# Design review: an antibody Fv against a Thermaerobacter DUF370 protein

The target was a DUF370 domain-containing protein from Thermaerobacter, possibly one domain of it. The site was mostly helical, bordered by strand and loop residues.

Target sequence: MFLHIGSDAILPCREIVAILDAELLRHSQAVRDLVALQQLEKRVTDLSGGQPRSIVVADRGIFLSPISVLTLRRRGNVLLTEGTAPAR

Starting Fv: VH: QVQLQESGPGLVAPSQSLSITCTVSGFSLTSYTVNWVRQPPGKGLEWLGMITTVGRTKYNSALKSRLSISKDNSKSQVFLKMNSLHTDDTARYYCARDEFMALLYWGQGTTVTVSS VL: DIVLTQSPASLSASVGETVTITCRASGNVSIFLAWYQQKQGKSPQLLVYYASYLADGVPSRFSGSGSGTQYSLKINSLQPDDFGSYYCQHTSPPSTFGGGTKLEIK

This is the structural model for those sequences.
Amino acid sequence: MFLHIGSDAILPCREIVAILDAELLRHSQAVRDLVALQQLEKRVTDLSGGQPRSIVVADRGIFLSPISVLTLRRRGNVLLTEGTAPAR
Amino acid sequence: QVQLQESGPGLVAPSQSLSITCTVSGFSLTSYTVNWVRQPPGKGLEWLGMITTVGRTKYNSALKSRLSISKDNSKSQVFLKMNSLHTDDTARYYCARDEFMALLYWGQGTTVTVSS
Amino acid sequence: DIVLTQSPASLSASVGETVTITCRASGNVSIFLAWYQQKQGKSPQLLVYYASYLADGVPSRFSGSGSGTQYSLKINSLQPDDFGSYYCQHTSPPSTFGGGTKLEIK
Repeated sequence: MFLHIGSDAILPCREIVAILDAELLRHSQAVRDLVALQQLEKRVTDLSGGQPRSIVVADRGIFLSPISVLTLRRRGNVLLTEGTAPAR
Repeated sequence: QVQLQESGPGLVAPSQSLSITCTVSGFSLTSYTVNWVRQPPGKGLEWLGMITTVGRTKYNSALKSRLSISKDNSKSQVFLKMNSLHTDDTARYYCARDEFMALLYWGQGTTVTVSS
Repeated sequence: DIVLTQSPASLSASVGETVTITCRASGNVSIFLAWYQQKQGKSPQLLVYYASYLADGVPSRFSGSGSGTQYSLKINSLQPDDFGSYYCQHTSPPSTFGGGTKLEIK
């Protein structure tokens, strides 16, 4: 099962840990710390052209997605209700 | 409340070593990364390096062989050491707290002059 | 290490004008770009982080934009307090600064 996260990028659902609102870059020190830690290892990928709407936390790193949290979560819930549970 | 203050030797001879201490207050070094930046007189900013919450370091590649950054969390101090000084190392040296992957809080800086 | 090229190196402008300062990176720096203002004799002050987010207390006449390798700081309706030096920074370690832009009153 795969989730499309923008700019032709897809991720296996089992690799997705969390889908967060991009507003958390401003409002959450914990989210900023996570992004900084991952980027220390060069594991932050921007799919949004600098205008993220969501933050996809995955096993391989962080993806800044132009797709809203609601849209990504809705896509994941459809996958859950129609078959295989998403990856964690 | 967040404050950083640099303390250094002022004047140092060429070929000697530089030691600068950044004393911080209003936050814990276990919670925030600290960076070092210098500025030669009349010139731009130059990033020197940083030390993470857990003590991992990164350095400016051109200066890496001469730089060492360390800290003592219990004393709220970060240390910069630079070996083999040259007159081009004359600058104001700053420590700054990393936030947002950017430098929000800066010390006032300390001037180091490398001269015979 | 990423090299940042700021343009122009110096700029003269009048109060009330709009100016744009550019920062070009030698490789993709994503959102990991910050802008600083430095007034003579003072420490730098953060203006923009994550390429486009204003730091607290920064007037809304400042704005950052860009992605990939091309970034800009725009200052609308210049005020007397805006004159000084401006620096971009690639914030992902190992970090680098641009060469600076001096903004002077015309």

Numbering runs sequentially along each chain. Fv residues are marked heavy or light, and all others belong to the target. Initially, the heavy chain met the helical stretch from R32 to E41, while the light chain shared that stretch and reached L25, R26, V44, G49, G50 and L64.

Every structure and outcome here reflects how a structure prediction model saw the interface, not a laboratory measurement. Each trial was built on and compared with the baseline, the best design up to that point.

## Trial 1: light Y49V

With light Y49V, predicted affinity fell. This framework tyrosine had only grazed R26, and valine made no lasting target contact. Heavy K58 also came off L40, suggesting that the ring helped seat the wider interface.

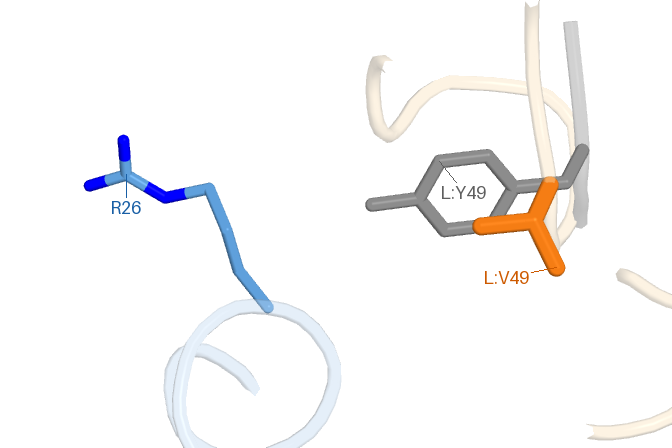
Light Y49V near target R26, with the old side chain gray, the new one orange and the target blue. In every panel, a dashed line is a polar contact in that particular model; the description keeps to bonds found in a majority of the models.

## Trial 2: light V29A

Light V29A brought a predicted gain and entered the baseline. Neither side chain at this CDR-L1 position touched the target steadily, so the contacts did not explain the result.

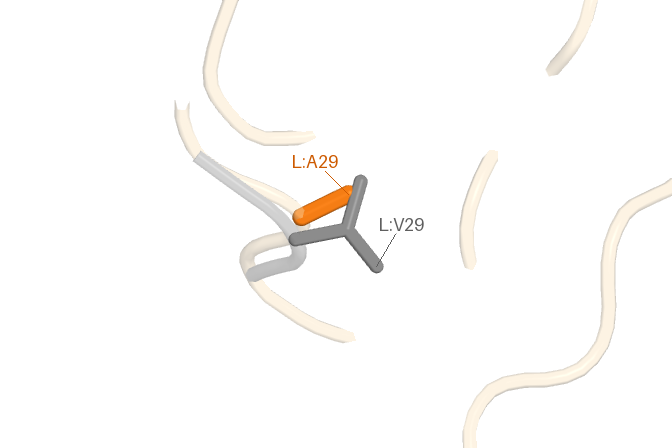
Light V29A, with no target residue close enough to draw.

## Trial 3: light I31K + light Y50G + light P93F

Light I31K + light Y50G + light P93F made the Fv far less likely to bind, by the model. In the baseline, light I31 (CDR-L1) lay against G50 and L64, light Y50 (CDR-L2) against L25, and light P93 (CDR-L3) against L40. The variant could not be placed reliably. Disrupted hydrophobic packing was a plausible cause, but no single mutation could be blamed.

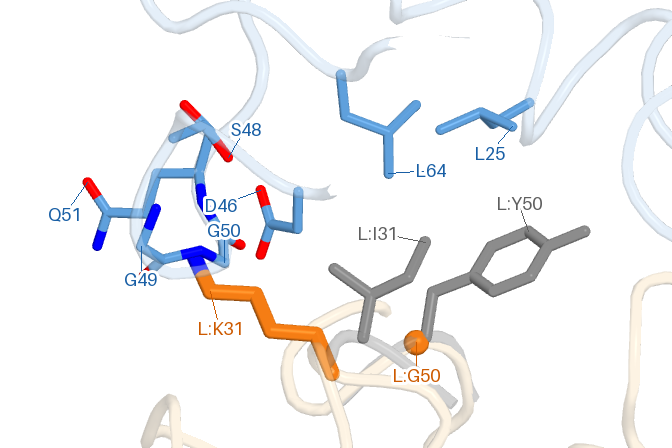
Light I31K and light Y50G overlaid on the baseline pose, near target L25, G50 and L64.

## Trial 4: heavy M101N

Heavy M101N gave a predicted loss. In CDR-H3, methionine had rested on A36 and Q39, whereas asparagine reached only A36. Heavy Y32 also lost its hydrogen bond and packing with Q29. The shorter side chain probably filled the space beside the helix less well.

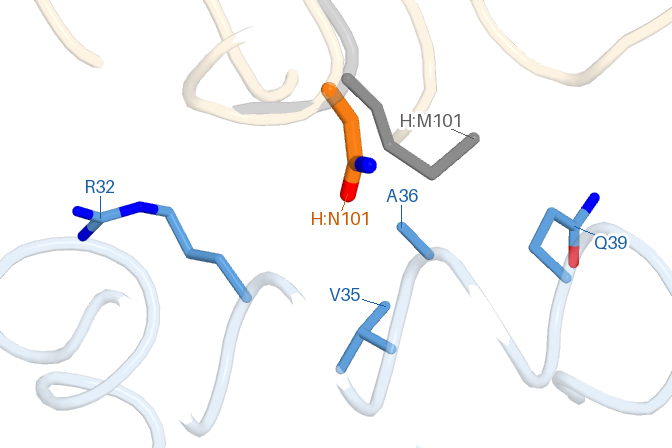
Heavy M101N beside target R32, V35, A36 and Q39.

## Trial 5: light Y49S

Predicted affinity fell sharply with light Y49S. Serine gave up the glancing contact with R26, heavy Y32 left Q29, and heavy K58 left L40. A new hydrogen bond from light S30 to D46 did not compensate. As with valine, removing the ring seemed to unsettle distant contacts.

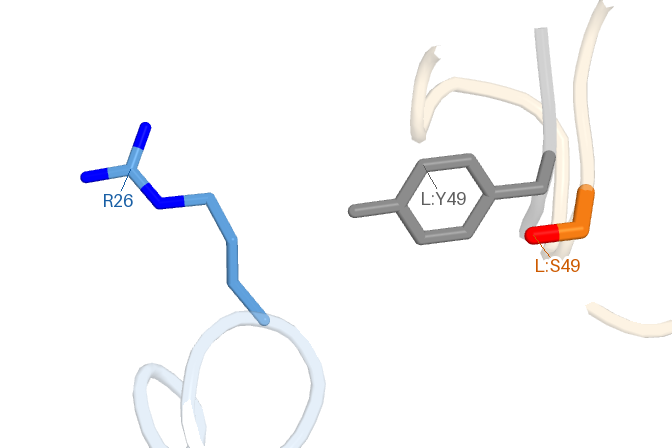
Light Y49S near target R26.

## Trial 6: heavy R56F + light F32N + light D56K

Heavy R56F + light F32N + light D56K produced a large predicted loss. Heavy R56 (CDR-H2) had touched L40 and formed a salt bridge with E41. Light F32 (CDR-L1) had covered V35, Q39 and V44, while light D56 (CDR-L2) had no stable contact. No dependable pose emerged. Losing the charge pair or the aromatic cover may have mattered, but the effects were not separated.

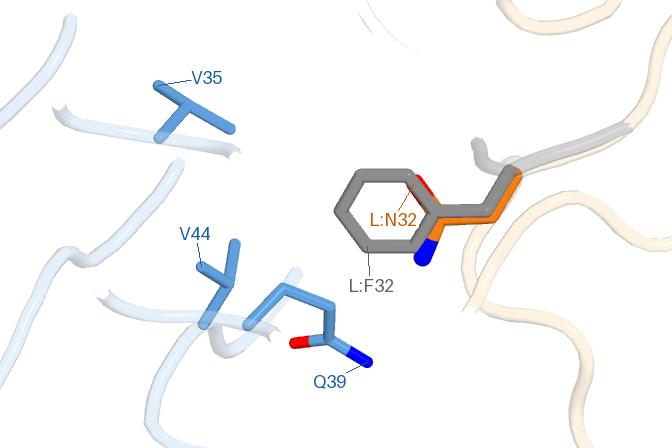
Light F32N overlaid on the baseline pose, with target V35, Q39 and V44.

## Trial 7: light S92Y

By the model, light S92Y left the Fv much less likely to bind. The CDR-L3 serine had sat against Q39 and hydrogen-bonded to it. With tyrosine the binding geometry was uncertain, perhaps because the ring did not fit so close to the helix.

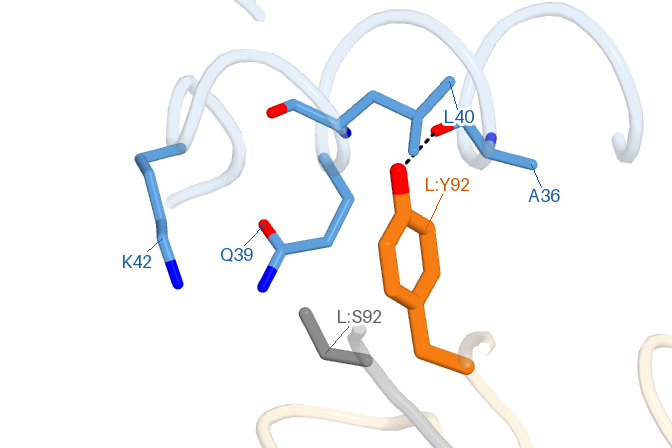
Light S92Y near target A36, Q39, L40 and K42.

## Trial 8: heavy M101H

Predicted affinity rose with heavy M101H, which joined the baseline. Histidine exchanged methionine's contacts with A36 and Q39 for packing against R32 and V35 and a hydrogen bond to the R32 backbone. Its ring may have combined bulk and polarity in a way asparagine could not.

Elsewhere, heavy F100 reached R26 and light S30 engaged D46. The hydrogen bond from heavy Y32 to Q29 was lost, as was packing by light S67 against G49 and light S92 against Q39.

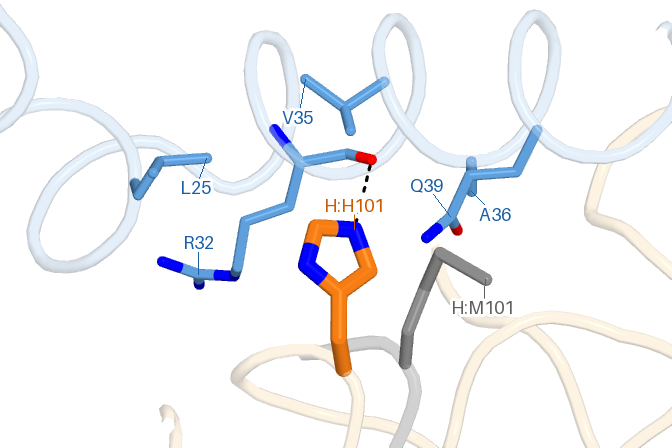
Heavy M101H among target L25, R32, V35, A36 and Q39.

## Trial 9: light S92D

A large predicted loss followed light S92D. Aspartate kept serine's hydrogen bond to Q39, pressed against that residue and added a salt bridge with K42. Other contacts appeared too, but hydrogen bonds from heavy H101 to the R32 backbone and light S30 to D46 disappeared, and heavy M50 left L40. The new charge pair may have come at the expense of the overall fit.

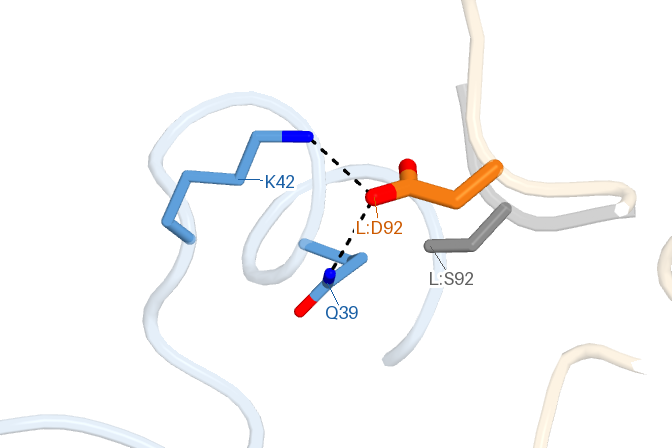
Light S92D with target Q39 and K42.

## Trial 10: light Y49R

With light Y49R, predicted affinity fell steeply. In this baseline the tyrosine hydrogen-bonded to R26, while the arginine variant had no trustworthy placement. Repulsion from the positive R26 may have compounded the loss of the ring.

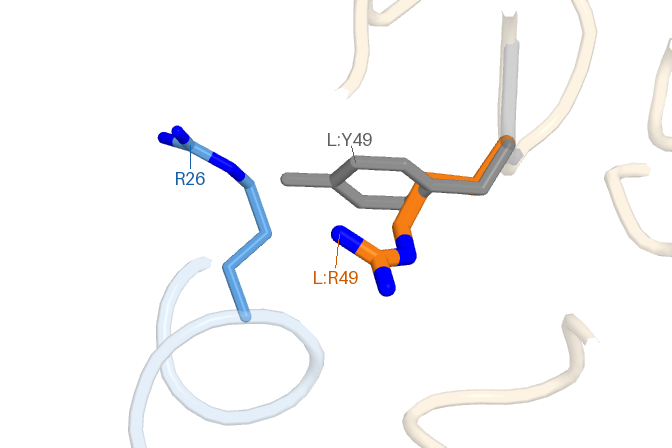
Light Y49R overlaid on the baseline pose, near target R26.

## Trial 11: heavy F100M

Heavy F100M led to a large predicted loss. The CDR-H3 phenylalanine had lain against R26 and R32, but methionine kept only R32. The pose shifted, adding contacts at A36, V44 and D46 while heavy Y32 left Q29 and heavy M50 and heavy R56 left L40. A flat ring likely suited these arginines better than a flexible chain.

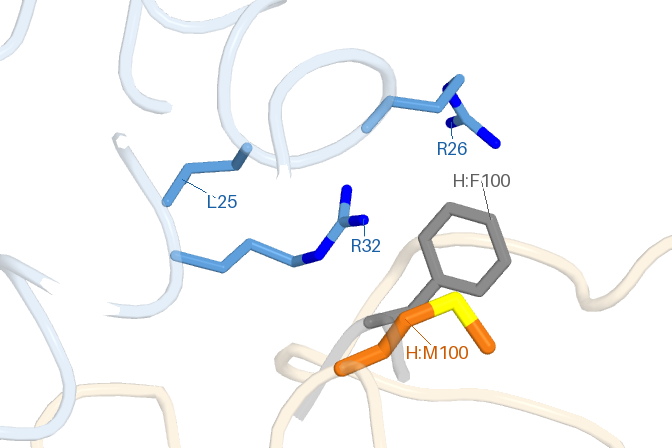
Heavy F100M with target L25, R26 and R32.

## Trial 12: light Y49H

The model rated the Fv far less likely to bind with light Y49H. Tyrosine's hydrogen bond to R26 gave way to a complex too uncertain to interpret. Although aromatic, histidine may have been too small or polar to substitute.

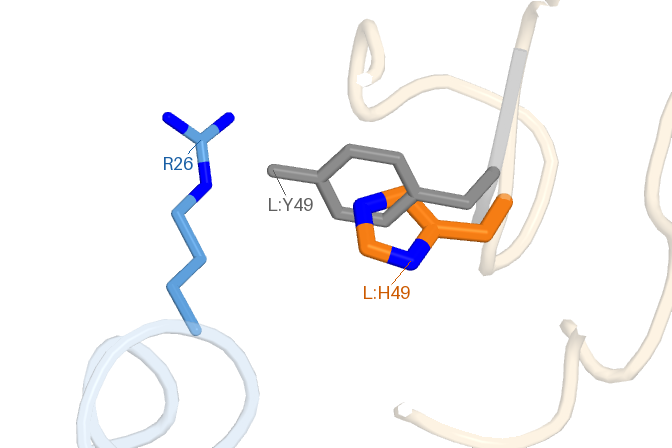
Light Y49H near target R26.

## Trial 13: heavy T52L + heavy F100Y + light F32W

Heavy T52L + heavy F100Y + light F32W yielded a predicted gain, and all three were carried forward. In CDR-H2, threonine had only brushed L40, whereas leucine settled against hydrophobic A36, L37 and L40. Heavy Y100 retained R26 and R32. Light W32 kept V35 but lost phenylalanine's contacts with Q39, V44 and L64.

Heavy M50 left L40, and hydrogen bonds from light S67 to the G49 backbone and light S92 to Q39 vanished. The leucine's packing was a plausible contributor, though it was never tested alone.

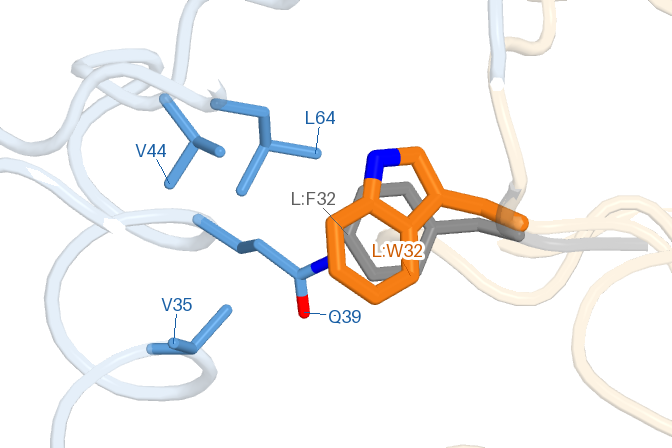
Light F32W with target V35, Q39, V44 and L64.

## Trial 14: heavy Y100F

Predicted affinity was essentially unchanged by heavy Y100F, so tyrosine stayed. Both rings lay against R26 and R32. The hydroxyl appeared dispensable, pointing to heavy T52L, light F32W or both as the source of the preceding gain.

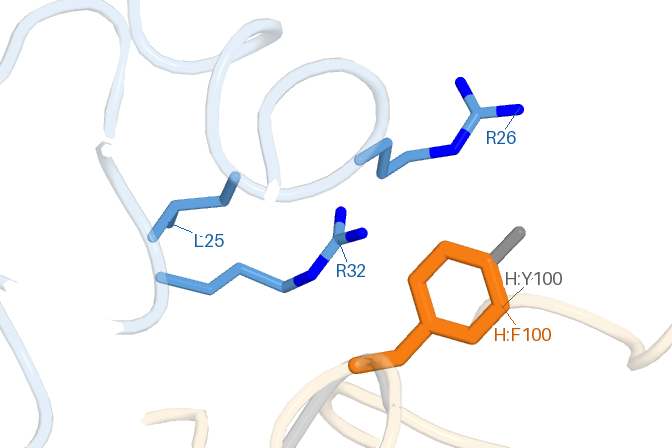
Heavy Y100F with target L25, R26 and R32.

## Trial 15: light Y49F

Light Y49F left predicted affinity about level, and the baseline stood. Phenylalanine kept the packing against R26 without the hydrogen bond. Given the losses with valine, serine, arginine and histidine on earlier baselines, the six-membered aromatic ring seemed to be what counted.

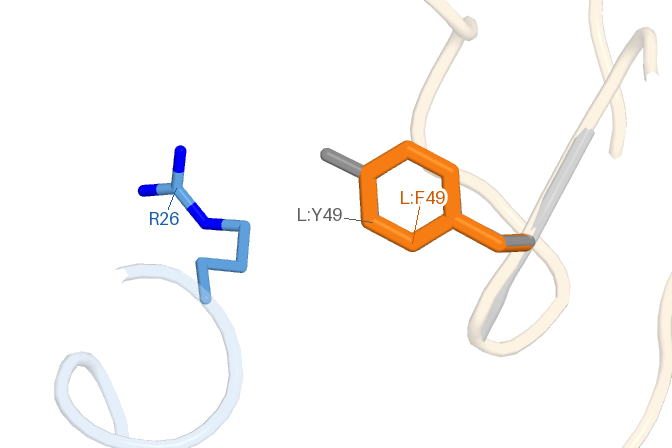
Light Y49F near target R26.

## The resulting design

The best design carried heavy T52L + heavy F100Y + heavy M101H + light V29A + light F32W. By the model, it was far more likely to bind than the starting Fv, and its interface was predicted with confidence.

Final Fv: VH: QVQLQESGPGLVAPSQSLSITCTVSGFSLTSYTVNWVRQPPGKGLEWLGMILTVGRTKYNSALKSRLSISKDNSKSQVFLKMNSLHTDDTARYYCARDEYHALLYWGQGTTVTVSS VL: DIVLTQSPASLSASVGETVTITCRASGNASIWLAWYQQKQGKSPQLLVYYASYLADGVPSRFSGSGSGTQYSLKINSLQPDDFGSYYCQHTSPPSTFGGGTKLEIK

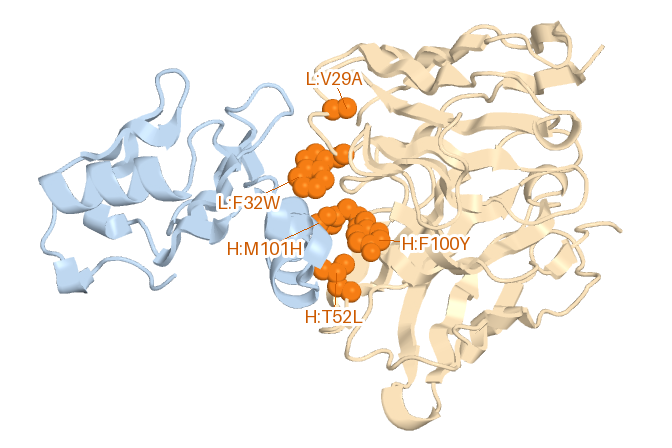
The final complex, with the target pale blue, the Fv pale orange and side chains that differ from the start as orange spheres.

## What the predictions favored

Around the target's R26 and R32, the predictions favored phenylalanine or tyrosine at heavy 100 and light 49. Histidine was preferred at heavy 101, where it met V35 and the R32 backbone. Leucine at heavy 52, over A36, L37 and L40, and tryptophan at light 32, over V35, were favored together. Alanine helped at light 29 for no evident reason, and small, neutral serine was the best residue tried at light 92.

The final interface also included salt bridges from heavy E99 to R32 and heavy R56 to E41, with packing by light I31, light Y50, light Y53 and light P93. None of these was tested individually.

The predictions argued against small, charged or histidine replacements at light 49, methionine at heavy 100, asparagine at heavy 101, and bulk or negative charge at light 92, even when that charge added a salt bridge.